An arginine on a helix of the target, a helix-turn-helix domain-containing protein from Streptomycetaceae, sits among a tryptophan and a cluster of aspartates supplied by an antibody Fv. Every structure and every verdict on binding here comes from computation, not from experiment.

Target sequence: MDTAATASSVQRRLHSVEAAAALIGIGRTATYDAIRLGRLRTVRCGRRRLVPTEWIDEYVELLKREAEASA

Starting Fv, numbered sequentially along each chain: VH: QVQLVQSGAEVKKPGASVKVSCKASGYTFTDYGINWMRQAPGQGLEWMGWIDAEDGDTKYADKFQGRVTFTLDTSISTAYMELSRLRSDDTAVYYCARSTVGVAYFDYWGQGTLVTVSS VL: DVVMTQSPLSLPVTLGQPASISCRSSQSLVQTGTFNGLHWYLQKPGQSPQLLIYKVSNRFSGVPDRFSGSGSGTDFTLKISRVEAEDVGVYYCMQAYTTPLTFGQGTKLEIK

Folding the sequences together gives this model.
Amino acid sequence: MDTAATASSVQRRLHSVEAAAALIGIGRTATYDAIRLGRLRTVRCGRRRLVPTEWIDEYVELLKREAEASA
Amino acid sequence: QVQLVQSGAEVKKPGASVKVSCKASGYTFTDYGINWMRQAPGQGLEWMGWIDAEDGDTKYADKFQGRVTFTLDTSISTAYMELSRLRSDDTAVYYCARSTVGVAYFDYWGQGTLVTVSS
Amino acid sequence: DVVMTQSPLSLPVTLGQPASISCRSSQSLVQTGTFNGLHWYLQKPGQSPQLLIYKVSNRFSGVPDRFSGSGSGTDFTLKISRVEAEDVGVYYCMQAYTTPLTFGQGTKLEIK
């Protein structure tokens, strides 16, 4: 049984706003602006605002499409 | 039941300041944002900025940066907009409007506050 | 800043006839999944603006189904299938893709 490797391989499904910002590679202000505009979707878990992994991916795809449209 | 009620009309001289209030009812004030718009006589709508009632964070349109301040009094569910160093071209109806979570459309609007700037 | 350009600016319409209002952005308003930052408001004479259509095509609560919205990229359209007297007012599109939020100049709909 490899419990340590299993624990270290656990995938986080919900991220703090700060962790999502780090994963995207943008600043805190830009992340919160995106959230307030609805470009980056979040869920509430209690009082915490969290970002699902797949919604991080959706935001990156949005930025890619915007870059392509302005080219 | 959602309602935004603004303070009454104001007449000001150039160089003065004005503070418009926006009292919210019928919803949990701290779950939403408040946006401020203005409309000069016979003209279209202009966004001035927002304040997030959850954390008090503000965004101002560059045109108003340095002259406008948004504040809150959450104990009475009220937002304020103060515009300083008034000019005659600041004459307009000023509106507050609620924005929803993850949001930038305005589902409920105040009745508007006419601010007249004249010598 | 994203400039929103509406046409026509003045729209006289015969009662019962269709109406169409165009809104064009100065840059492509890219959308993914559920993100659509293009909204429409109606300001009836003497009143505050009211939300009409949000996220390009969704009618706000209480808005009759004769109103519809469509579009993508730089071109967006609001249609009224049969104009009624209560539809008189100024229609504004607004983009909320990026700050500052910007409105079109407005389209004044009148009954001729």

That arginine, target R36, faces CDR-H2, which also reaches target D33, L37, R44 and R49. The light chain covers target G38, R39 and R41 in loops, and L62, R65 and E66 on a helix. Each mutant is built on the current lead and compared with it.

What does heavy-chain T100E do at a CDR-H3 position that has no lasting contact with the target?

It is predicted to boost binding, and the mutant becomes the current lead. The glutamate finds no steady partner either, so the contacts do not explain the gain.

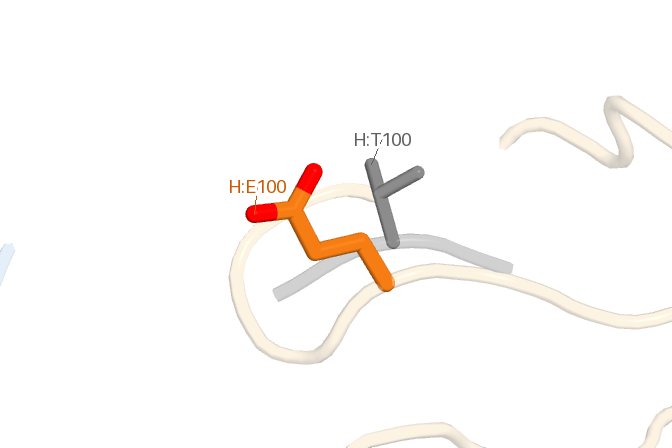
Heavy-chain T100E, with the old side chain gray and the new one orange; target residues, blue in close-ups, are too distant to appear. Each close-up shows one of several predicted models, with close polar atoms joined by dashes; a bond that most other predictions lack is treated as absent in the text.

Heavy-chain A104 in CDR-H3 rests against target L37. What if A104G removes its methyl group?

Predicted affinity holds about level, and the edit is not kept. Glycine only grazes L37, while heavy-chain V101 meets target R36 and heavy-chain G102 hydrogen-bonds to its backbone. These gains may offset the loss.

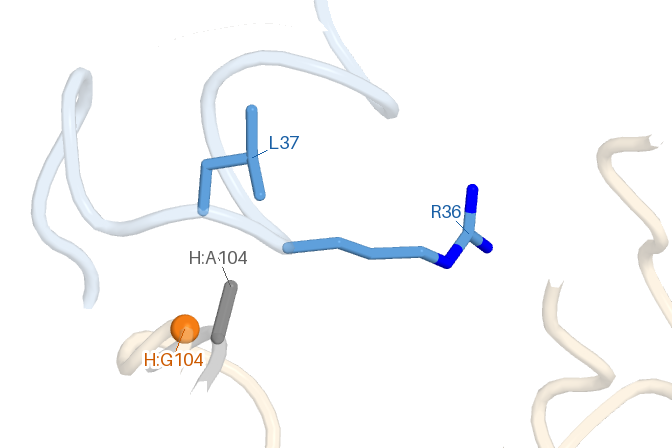
Heavy-chain A104G beside target R36 and L37.

How does heavy-chain D57S fare, replacing a CDR-H2 aspartate that lies against target R36 in a salt bridge?

It scores about the same, so the current lead stands. Serine hydrogen-bonds to R36, which may suffice while heavy-chain D52 and D55 still supply negative charge.

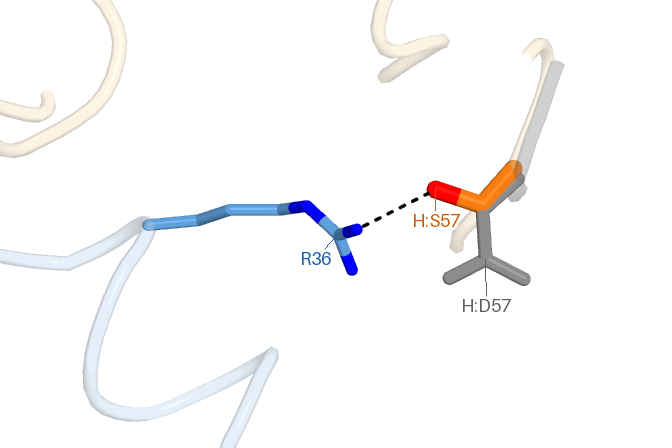
Heavy-chain D57S with target R36.

Light-chain V30 in CDR-L1 sits on target L62, R65 and E66. What comes of V30K?

The mutant is expected to be a much weaker binder. Lysine keeps only the contact with E66, although light-chain T32 gains a hydrogen bond to R65. A long, positive side chain probably fits poorly where compact valine covered a leucine beside an arginine.

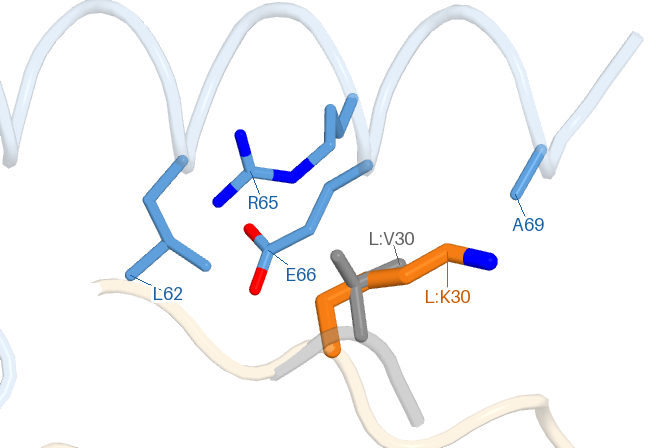
Light-chain V30K with target L62, R65, E66 and A69.

What about heavy-chain G102R with light-chain S28A, where the CDR-H3 glycine skims target I35 through G38 and the CDR-L1 serine brushes target A69?

The pair is inferior by the score. Alanine remains on the fringe. The arginine forms a backbone hydrogen bond with target G38 but presses against target R49, while heavy-chain D31 gains a salt bridge to target R44. Repulsion between the arginines is a plausible cost, though neither edit is tested alone.

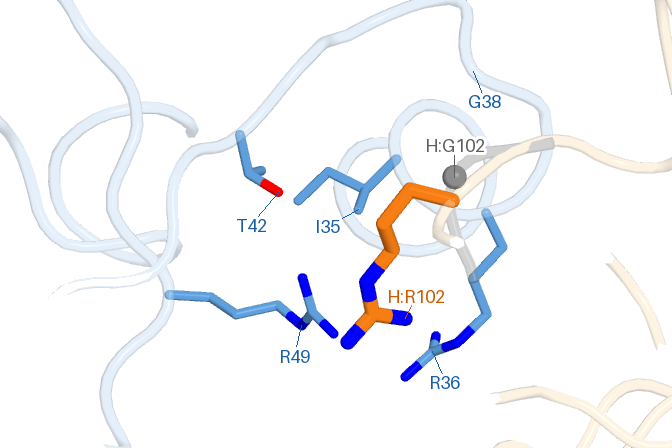
Heavy-chain G102R among target I35, R36, G38, T42 and R49.

What happens when heavy-chain A104T enlarges the alanine next to target L37?

Predicted affinity falls. Threonine still meets L37, and heavy-chain V101 and G102 engage target R36 as they do with glycine here. The contacts show no clear cause, but a branched, polar side chain may suit the leucine less than a small one.

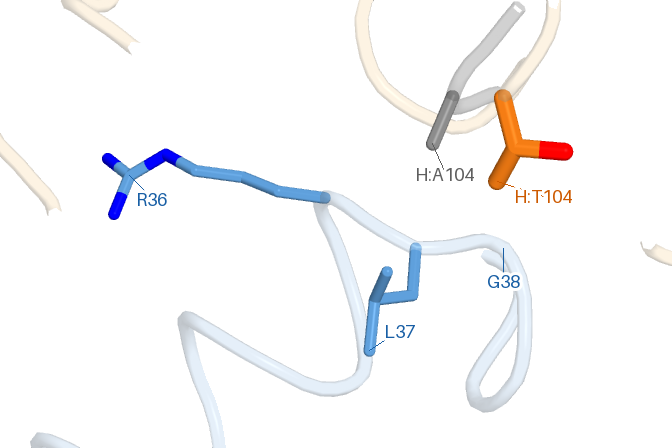
Heavy-chain A104T near target R36, L37 and G38.

Heavy-chain W50 in CDR-H2 spans target R36 and L37. How does W50M compare?

It is less likely to bind, by the model. Methionine touches R36 but not L37. Heavy-chain D52 and D55 lose their salt bridges to R36, D52 turns to target R49, and positive heavy-chain K59 moves against R36. The broad indole ring seems to hold the arginine among its acidic partners.

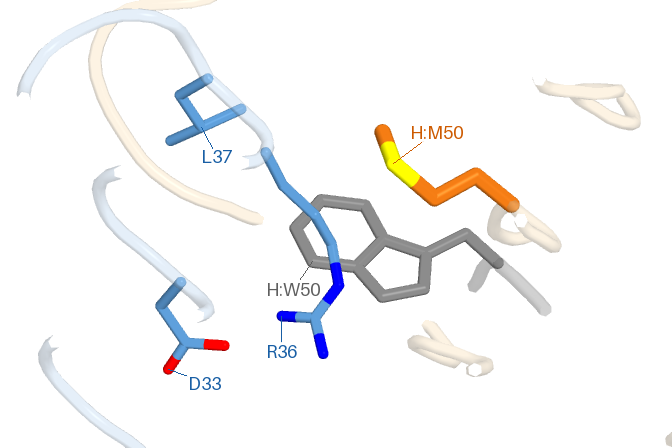
Heavy-chain W50M with target D33, R36 and L37.

What does heavy-chain G33L bring to CDR-H1, where the glycine has no stable contact with the target?

Predicted affinity rises, and the edit joins heavy-chain T100E in the current lead. Leucine settles against target R36, as does heavy-chain V101, and the backbone of heavy-chain G102 hydrogen-bonds to those of target I35 and R36. Leucine likely fills an empty space along the arginine, whose side chain is largely hydrocarbon below its charged tip.

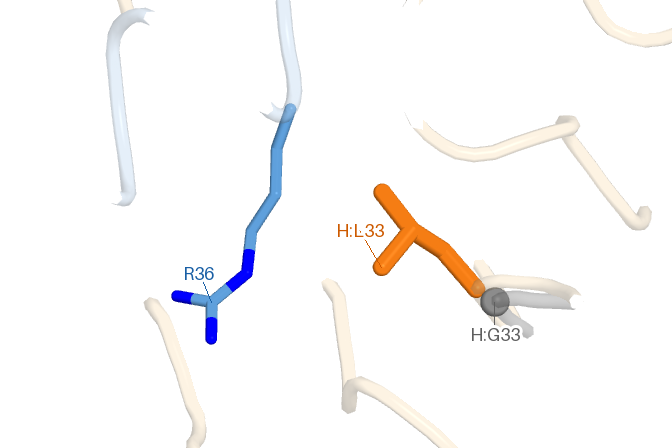
Heavy-chain G33L beside target R36.

Heavy-chain D57 pairs with target R36, and light-chain Q31 in CDR-L1 just reaches target R65. What if D57E and Q31L come together?

They are predicted to diminish binding. Glutamate loses the salt bridge, and leucine finds no steady contact. Light-chain T32 slips off R65 and light-chain F35 off target L62, though light-chain Y97 gains a hydrogen bond to target E66. An overlong acid or a shifted CDR-L1 could each be responsible.

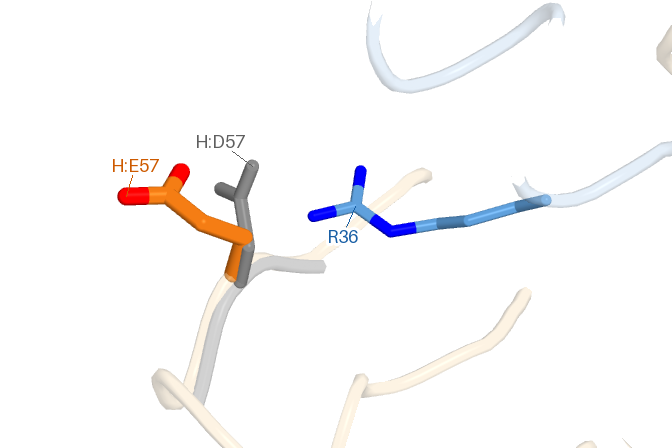
Heavy-chain D57E with target R36.

Heavy-chain G102 now bonds backbone to backbone with target I35 and R36. What is the effect of G102K?

A weaker binder is expected. Those hydrogen bonds disappear, and light-chain T99 loses its contact with target L37. The long side chain probably keeps CDR-H3 from lying close to the end of the helix.

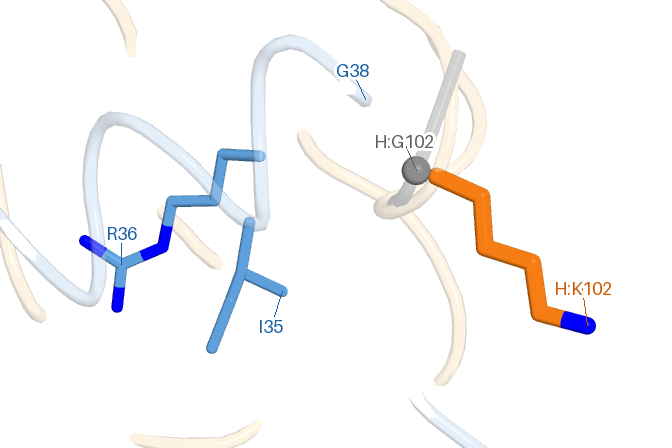
Heavy-chain G102K near target I35, R36 and G38.

What if heavy-chain D55N neutralizes a CDR-H2 aspartate that forms a salt bridge with target R36?

Predicted binding is essentially unchanged, and the current lead keeps its aspartate. Asparagine hardly reaches R36, so the neighboring acids apparently cover for it.

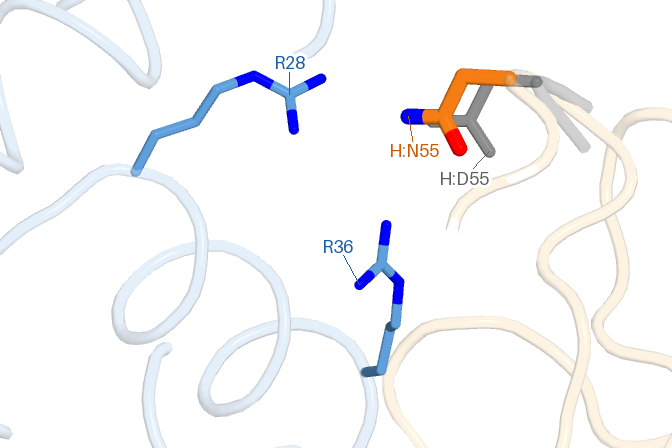
Heavy-chain D55N with target R28 and R36.

Heavy-chain E54 and D57 form salt bridges with target R44 and R36, respectively. How do aromatics, E54W and D57Y, do in their place?

By the model, this mutant is less likely to bind. Tryptophan leans on target R47 and tyrosine on R36, while heavy-chain D31 takes up a salt bridge with R44. Ring packing probably cannot replace the lost charge on so basic a surface, but each edit's share is unknown.

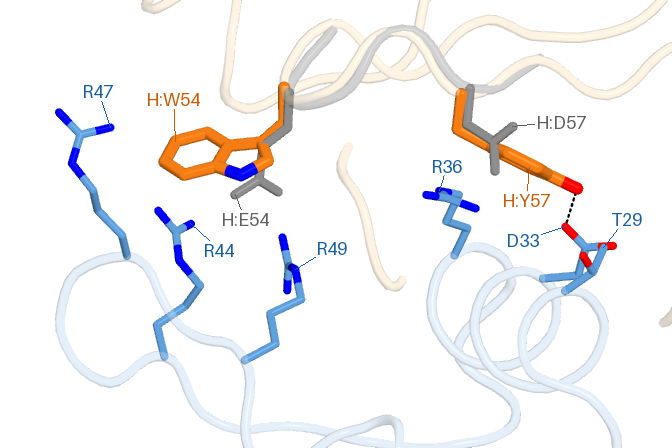
Heavy-chain E54W and D57Y with target D33, R36, R44, R47 and R49.

What does heavy-chain G102A do, adding just a methyl to the glycine that bonds with target I35 and R36?

It is predicted to diminish binding. The backbone hydrogen bonds survive, so the contacts leave this unexplained. Tight space, or a backbone shape that glycine adopts more easily, would fit the result.

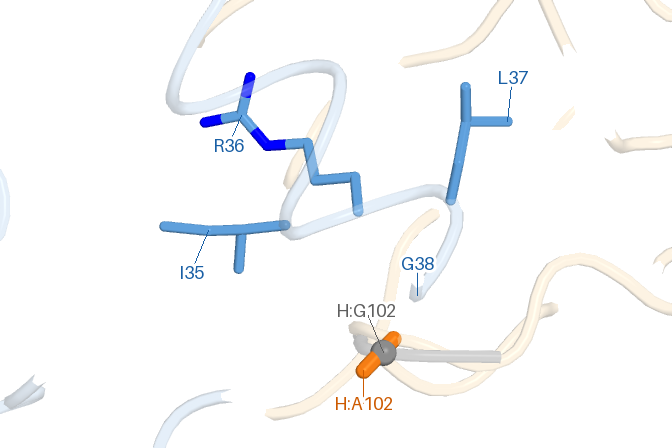
Heavy-chain G102A beside target I35, R36, L37 and G38.

Heavy-chain V103 in CDR-H3 lightly touches target R36 and L37. Where does V103I rank?

It comes out about even by the score and is not carried forward. Isoleucine merely brushes R36, while heavy-chain V101 gains contact with target I35. This side chain seems too peripheral for an extra carbon to matter.

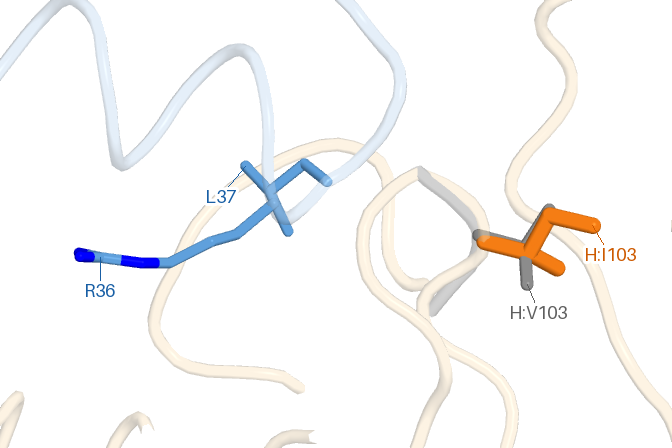
Heavy-chain V103I with target R36 and L37.

What follows from heavy-chain D57R and G102D, which alter a salt-bridge partner of target R36 and the glycine bonded to target I35 and R36?

Predicted affinity falls sharply. The new arginine lies near the like charges of target R28 and R36, the aspartate loses the backbone bonds, and heavy-chain V101 leaves R36. Repulsion and a displaced CDR-H3 may add up, though their effects cannot be separated.

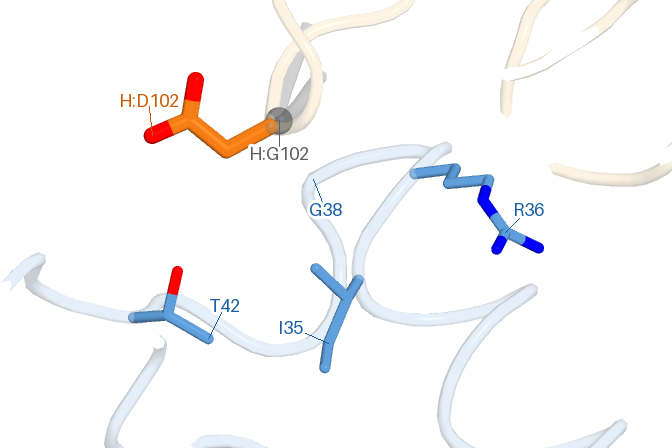
Heavy-chain G102D near target I35, R36, G38 and T42.

Light-chain T32 in CDR-L1 rests on target L62 and R65, and light-chain Y97 in CDR-L3 has a backbone hydrogen bond to target R39. How do T32L and Y97F fare together?

The mutant is expected to be a stronger binder and becomes the current lead. Leucine keeps those contacts and extends to target E58 and E61, while phenylalanine retains the backbone bond. Broader coverage of the helix is a plausible reason, but neither edit can be credited alone.

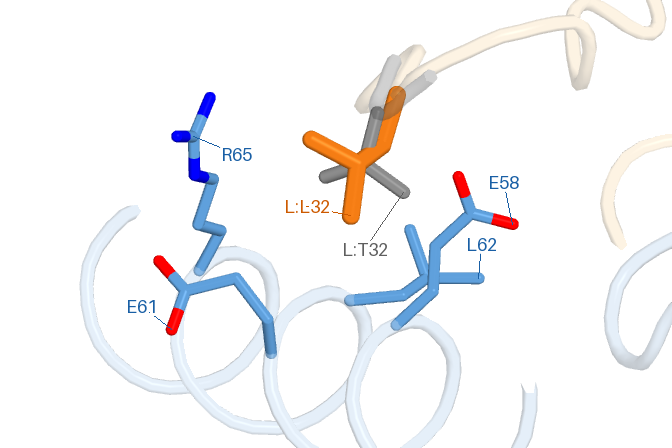
Light-chain T32L with target E58, E61, L62 and R65.

Which design ranks highest overall?

The one carrying heavy-chain G33L and T100E with light-chain T32L and Y97F, which is far superior to the start by the score.

Its sequence: VH: QVQLVQSGAEVKKPGASVKVSCKASGYTFTDYLINWMRQAPGQGLEWMGWIDAEDGDTKYADKFQGRVTFTLDTSISTAYMELSRLRSDDTAVYYCARSEVGVAYFDYWGQGTLVTVSS VL: DVVMTQSPLSLPVTLGQPASISCRSSQSLVQLGTFNGLHWYLQKPGQSPQLLIYKVSNRFSGVPDRFSGSGSGTDFTLKISRVEAEDVGVYYCMQAFTTPLTFGQGTKLEIK

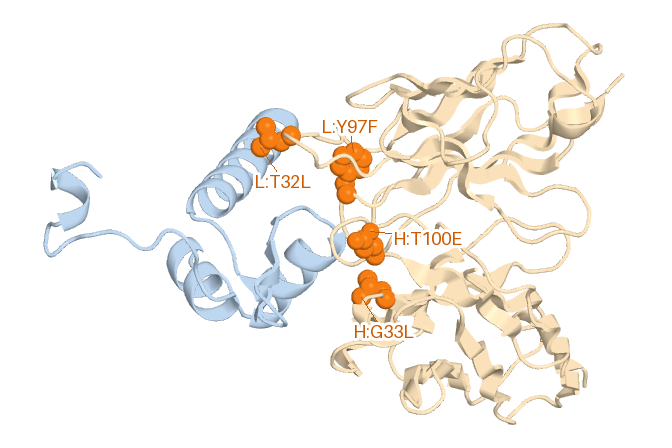
The whole final complex, target pale blue and binder pale orange, with side chains that differ from the start as orange spheres.

What does this target want from a binder?

The predictions favor enclosing target R36 with tryptophan at heavy-chain 50, leucine at heavy-chain 33 and nearby aspartates at heavy-chain 52, 55 and 57, although D55N or D57S alone is tolerated. Heavy-chain E54 and K59 complement the surrounding target charges. In CDR-H3, the model prefers glutamate at 100, glycine at 102 for close backbone pairing, and alanine or glycine at 104.

Against the helix bearing target L62, the favored design presents nonpolar light-chain V30, L32 and F35. The predictions argue against lysine at light-chain 30, methionine at heavy-chain 50, threonine at heavy-chain 104 and added side chains at heavy-chain 102. Less certainly, because the edits are paired, they also discourage stripping several acids from CDR-H2 or placing positive charge beside the target's arginines.